Student: Which surface of the target, a Flammeovirga DUF1292 domain-containing protein, does this antibody Fv cover?

Target: MKTFKGVSIIDTDGKKKEFIIGAPFLGDESREIEEVYVEDWHQYPLVIVKTSLGEQHFADVAFEMLYEE

Starting design: VH: QVQLQQSGAELARPGASVKLSCKASGYLFEFNIMQWLKQRPGQGLEWIGAILPNNGVTKFTQKFKDKATLTADKSSTTAYMQLSSLASEDSAVYYCARVYTPRAPYAYWGQGTTLTVSS VL: QAVVTQESALTTSPGETVTLTCRSSTGAVTEDHYANWVQEKPDHLFTGLIGGTSDRLPGVPARFSGSLIGDKAALIITGAQTEDEAIYFCALVLKDEDVFGGGTKLTVL

This is the structural model for those sequences.
Amino acid sequence: MKTFKGVSIIDTDGKKKEFIIGAPFLGDESREIEEVYVEDWHQYPLVIVKTSLGEQHFADVAFEMLYEE
Amino acid sequence: QVQLQQSGAELARPGASVKLSCKASGYLFEFNIMQWLKQRPGQGLEWIGAILPNNGVTKFTQKFKDKATLTADKSSTTAYMQLSSLASEDSAVYYCARVYTPRAPYAYWGQGTTLTVSS
Amino acid sequence: QAVVTQESALTTSPGETVTLTCRSSTGAVTEDHYANWVQEKPDHLFTGLIGGTSDRLPGVPARFSGSLIGDKAALIITGAQTEDEAIYFCALVLKDEDVFGGGTKLTVL
């Protein structure tokens, strides 16, 4: 059984970013990632990262769901 | 904190064009959808459309697709709406609003820009 | 074309519970419409209250709640306060656009 752990994206500069539950958001120790999911806004997929200080989304980016084991 | 600062009031003649701005701060502008809305006096709000700043993709209601043009400048974190061929019915208050999540697209609003079109 | 309908005006008193409703001309309001509630205060000060039918947005007082009641979305203000006097709009997220109701003017006397 695979356990969901997060999402990786390719940003507009072609750089990979990973959003792992329990890790800091983009290296910011004050913003722990609590939840990561994908939800459509008017047929555009958004990668949504919920942190301790709120939610951020990444619209229309290439992404991959990450699992442990 | 999220802030959306809109440009000041506009007075225009019929047939002219106007470009309204919405300066954003406090979030990752290029990855977040920006929406625009219209409110005429004594009437409700109308959804005009939205822009994805990272790639410039836009979506409009049919009513506004030939009236409004949306752009975004990632370096200045500013969204723009140009309204063309102005008429009296374009007199309104126009708002930008940042989508928070798909379930909560109306959490954060600009202060509005009043446009008056008079002959 | 979908039409979203709200009460035009409601009056309440401090401490009372008031319910504002939001219906759609195309049928029942469901969780998939992601009903949003926003507050407008003078002059043109808009603040989001509720998203996704029932999710209270950051910083919104606990007296504001949202739900589905029958075929409608509802905003419930439990223990209304004088500063809650405002216009309240609902919005439904539809396939090609979002649609706002006409707004409910809440008076708190």

Tutor: Mainly the strands carrying W41, L46 and E55 to F58, plus neighbouring loops. H: and L: mark the heavy and light chains, each numbered sequentially; unprefixed residues are the target's. Every structure and binding effect here is a computed prediction, not a measurement.

Student: What about V to P at position H:99 with R to I at H:103?

Tutor: That is predicted to weaken binding. Proline gives up valine's contact with W41, isoleucine cannot keep arginine's salt bridge to E39, and the pose shifts. The starting design remains our incumbent, the best so far.

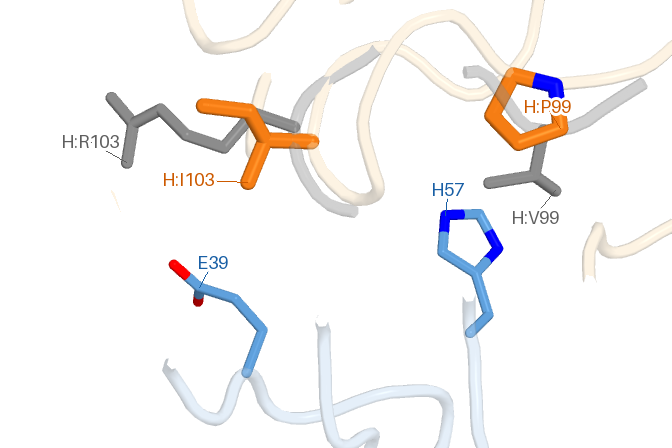
H:P99 and H:I103 with E39 and H57, old binder overlaid; old side chains are gray, new ones orange, target residues blue. The close-ups each come from a single predicted structure, whose polar contacts are dashed; the text goes by what most predictions agree on, which may be fewer bonds.

Student: D to K at L:32?

Tutor: Predicted binding is essentially unchanged. Neither side chain steadily reaches the target, and the incumbent stays.

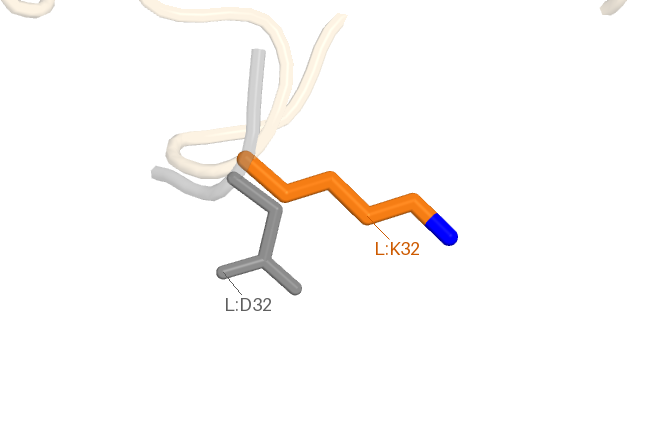
D to K at L:32, with no target residue close enough to draw.

Student: Y to Q at H:27, I to N at H:33 and T to S at H:58?

Tutor: A large predicted loss, and the mutant cannot be placed reliably. H:I33 lay against W41, L46 and A59, while the other two only grazed the target. I suspect polar asparagine suits that hydrophobic patch poorly.

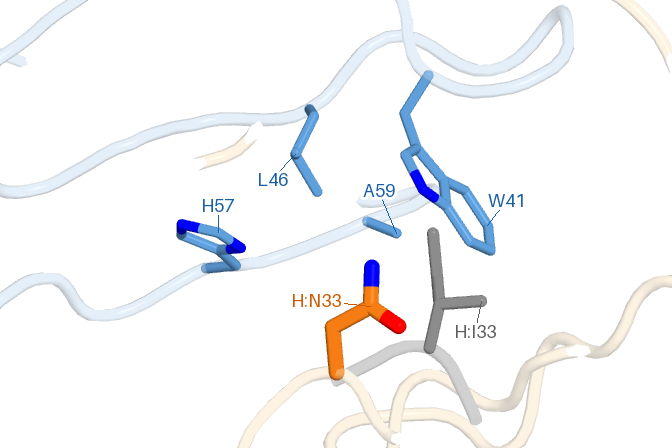
I to N at H:33, with W41, L46, H57 and A59.

Student: L to D at H:28 with V to P at H:99?

Tutor: Expect a much weaker binder. Aspartate trades leucine's contacts with F25 and F58 for a salt bridge to R31, proline again loses W41, and the pose moves. Their separate effects are unclear.

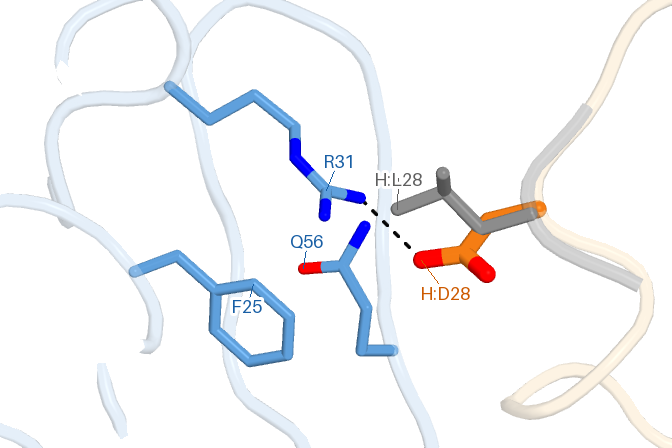
L to D at H:28, with F25, R31 and Q56, old binder overlaid.

Student: Y to W at H:27, I to S at H:33 and L to M at H:52?

Tutor: This is predicted to weaken binding sharply, leaving the pose uncertain. H:L52 contacted Y44, A59 and D60, but the recurring feature is a polar replacement for H:I33, again a plausible cause.

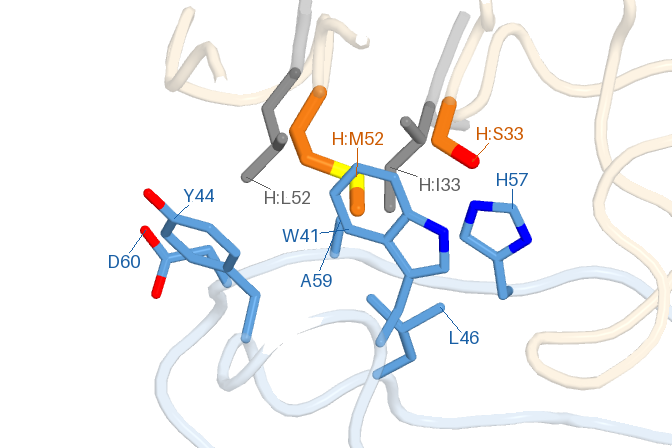
H:M52 and H:S33 overlaid on the earlier pose, with W41, Y44, L46, H57, A59 and D60.

Student: L to D at H:28, P to Y at H:102 and D to K at L:32?

Tutor: A predicted gain, making this mutant the incumbent. Tyrosine keeps proline's contacts with E39 and I48, exchanges D40, W41 and L46 for Y37, and hydrogen-bonds to E55 through its backbone. H:D28 pairs with R31, while L:K32 makes no steady contact. The pose shifts, bringing H:F31 against F25, L26 and Q56. No single mutation can take the credit.

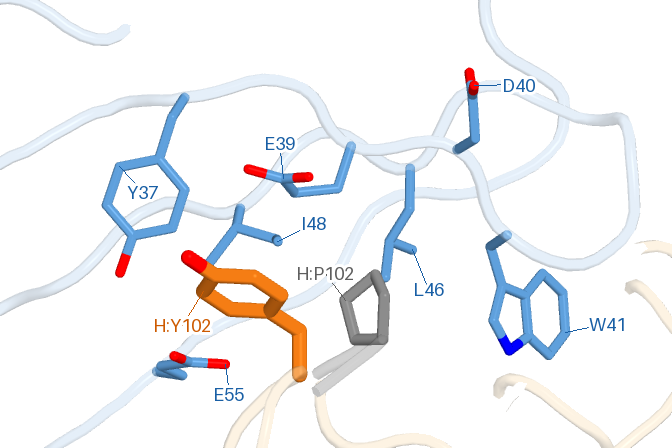
P to Y at H:102, with Y37, E39, D40, W41, L46, I48 and E55.

Student: F to L at H:31 with D to E at L:98?

Tutor: The mutant is expected to be a weaker binder. The smaller leucine misses L26, and the longer glutamate loses aspartate's hydrogen bond to H42. Either could matter.

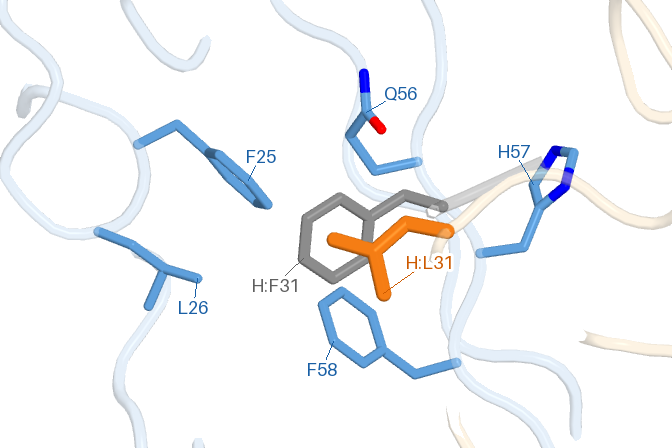
F to L at H:31, with F25, L26, Q56, H57 and F58.

Student: V to L at H:99 with Y to R at H:100?

Tutor: Predicted binding weakens. Leucine adds W41 to valine's H57 contact, and arginine, like tyrosine, only skims the target. Elsewhere, H:Y102 loses Y37 and L:L94 its hydrogen bond to H42, so the bulk may disturb neighbouring loops.

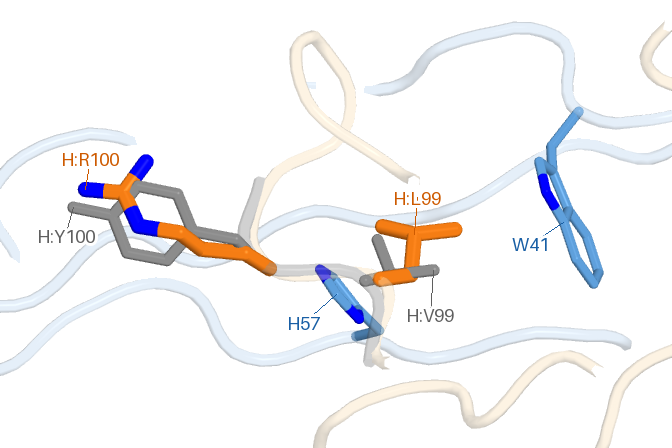
H:L99 and H:R100, with W41 and H57.

Student: K to R at L:95?

Tutor: No real change is predicted. Both long, basic side chains lie against Q43, and one hydrogen bond to it replaces another. Lysine stays.

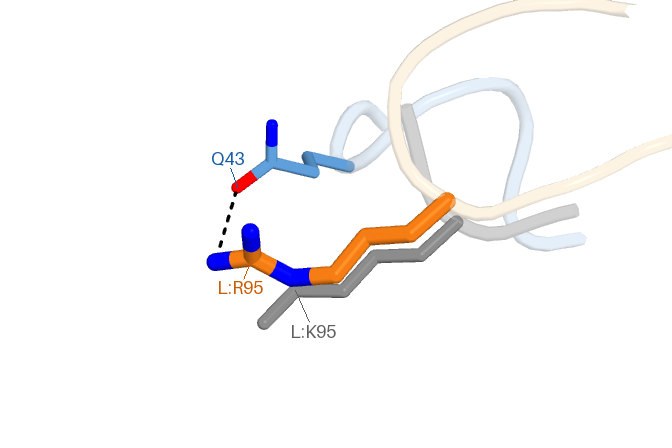
K to R at L:95, with Q43.

Student: E to L at L:97?

Tutor: Binding is expected to hold level, so glutamate stays. The hydrogen bond to H42 comes from the binder's backbone, which probably explains the tolerance.

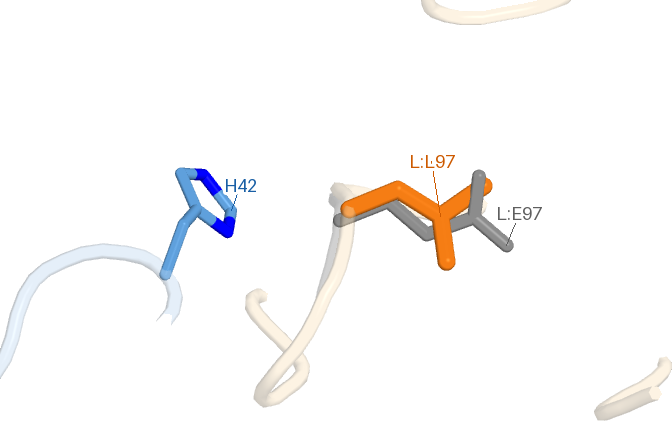
E to L at L:97, with H42.

Student: V to F at H:57?

Tutor: This is predicted to strengthen binding, and it joins the incumbent. Valine reached only D60; the ring also covers Y44 and A59. That broader packing apparently outweighs H:K59 losing its contacts with H42.

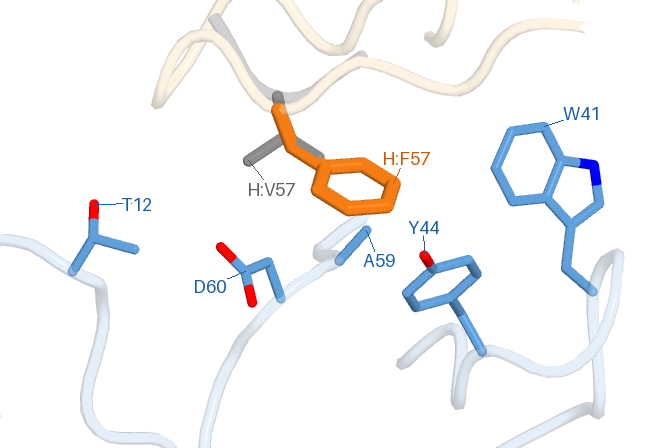
V to F at H:57, with T12, W41, Y44, A59 and D60.

Student: V to P at H:99, Y to F at H:106 and H to D at L:33?

Tutor: A predicted loss, which the contacts do not explain. Proline still meets H57, and the other positions have no steady contact before or after. It might instead constrain the loop's backbone unfavourably.

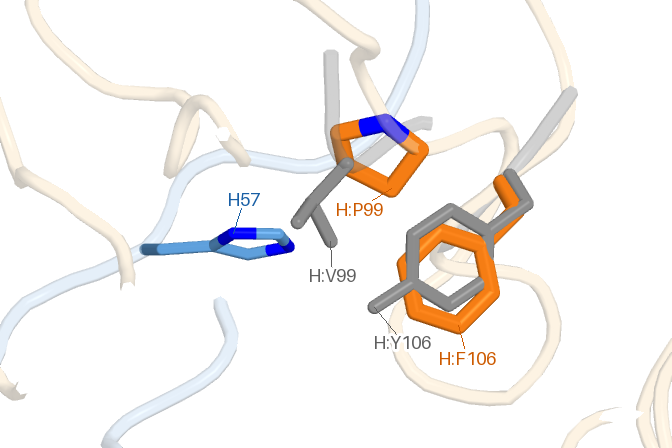
H:P99 and H:F106, with H57.

Student: F to Y at H:31 with N to S at H:54?

Tutor: We get an expected stronger binder and a new incumbent. Tyrosine keeps phenylalanine's contacts with F25, L26, Q56 and F58, and its backbone bond to H57. Serine drops asparagine's marginal contacts with D11 and F58. Neither change clearly accounts for the improvement.

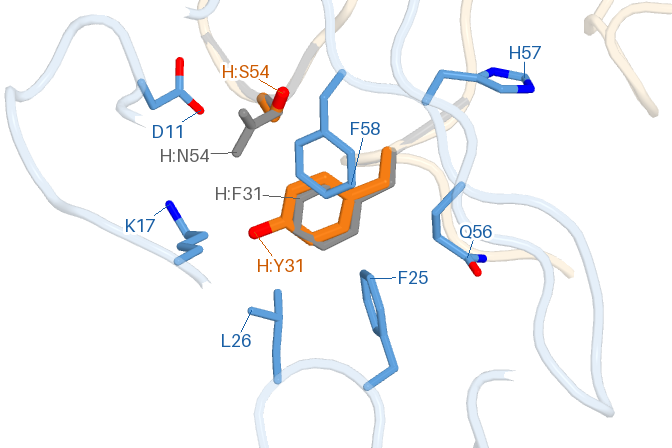
H:Y31 and H:S54, with D11, K17, F25, L26, Q56, H57 and F58.

Student: Y to D at H:31 with N to I at H:32?

Tutor: Predicted binding falls steeply. Aspartate abandons F25, L26 and F58, a hydrophobic patch ill suited to a charge. Isoleucine cannot make asparagine's hydrogen bond to the E55 backbone. Both probably contribute.

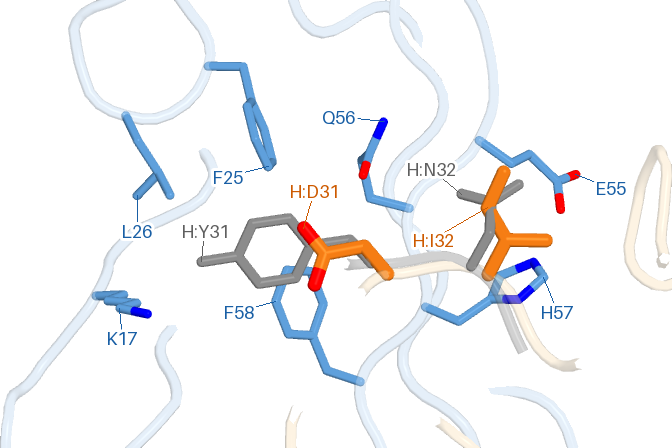
H:D31 and H:I32, with K17, F25, L26, E55, Q56, H57 and F58.

Student: F to L at H:57?

Tutor: That is predicted to weaken binding. Leucine keeps A59 and D60 but misses Y44, as valine did in the pose that phenylalanine improved on. Reaching Y44 seems to be the ring's advantage.

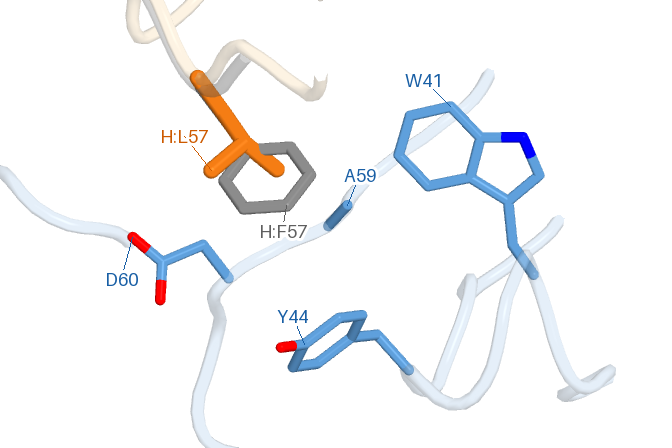
F to L at H:57, with W41, Y44, A59 and D60.

Student: L to S at H:52 with V to N at H:99?

Tutor: Expect a weaker binder. Leucine's packing against H57, F58 and A59 mostly disappears, and asparagine only brushes H57. H:I33 also loses L46 and its backbone bond to H57, suggesting these nonpolar residues support one another.

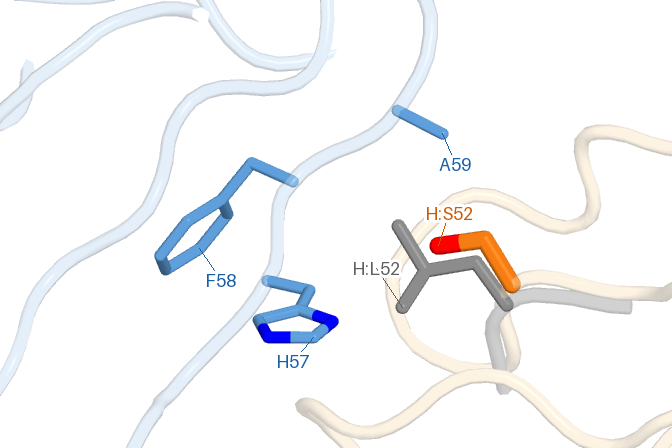
L to S at H:52, with H57, F58 and A59.

Student: Y to F at H:31, F to A at H:57 and Y to P at H:102?

Tutor: A large predicted loss. Phenylalanine preserves the contacts at H:31, but alanine loses Y44 and A59, while proline gains L46 and loses Y37 and the E55 hydrogen bond. The two missing rings are the likelier causes.

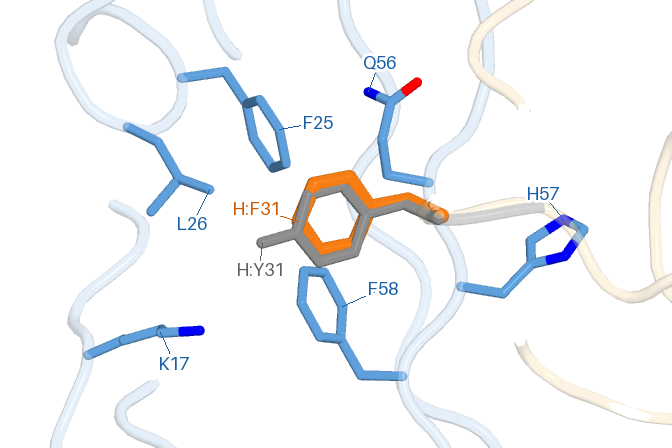
Y to F at H:31, with K17, F25, L26, Q56, H57 and F58.

Student: Which design comes out best?

Tutor: The incumbent carrying H:D28, H:Y31, H:S54, H:F57, H:Y102 and L:K32. It is expected to be a much stronger binder than the start, and its interface is modelled confidently.

Final design: VH: QVQLQQSGAELARPGASVKLSCKASGYDFEYNIMQWLKQRPGQGLEWIGAILPSNGFTKFTQKFKDKATLTADKSSTTAYMQLSSLASEDSAVYYCARVYTYRAPYAYWGQGTTLTVSS VL: QAVVTQESALTTSPGETVTLTCRSSTGAVTEKHYANWVQEKPDHLFTGLIGGTSDRLPGVPARFSGSLIGDKAALIITGAQTEDEAIYFCALVLKDEDVFGGGTKLTVL

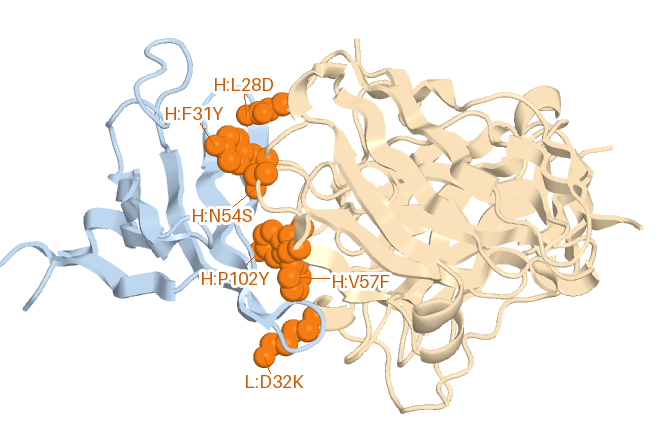
The final complex, target pale blue and binder pale orange, with changed side chains as orange spheres.

Student: So what does this target want?

Tutor: The predictions favor aromatic rings at H:31 against F25, L26 and F58, at H:57 against Y44, and at H:102 against Y37 and I48. Only H:57 has support from single mutations. Between them, they favor nonpolar H:I33, H:L52 and H:V99 around W41, L46 and H57. Polar partners complete the interface: H:D28 with R31, H:N32 with the E55 backbone, and L:D98 with H42. L:32, L:95 and L:97 tolerate the substitutions tried.

The predictions argue against shrinking those rings, putting polar residues at H:33 or a charge at H:31, and replacing H:V99, especially with proline, though most of these warnings rest on combined mutations.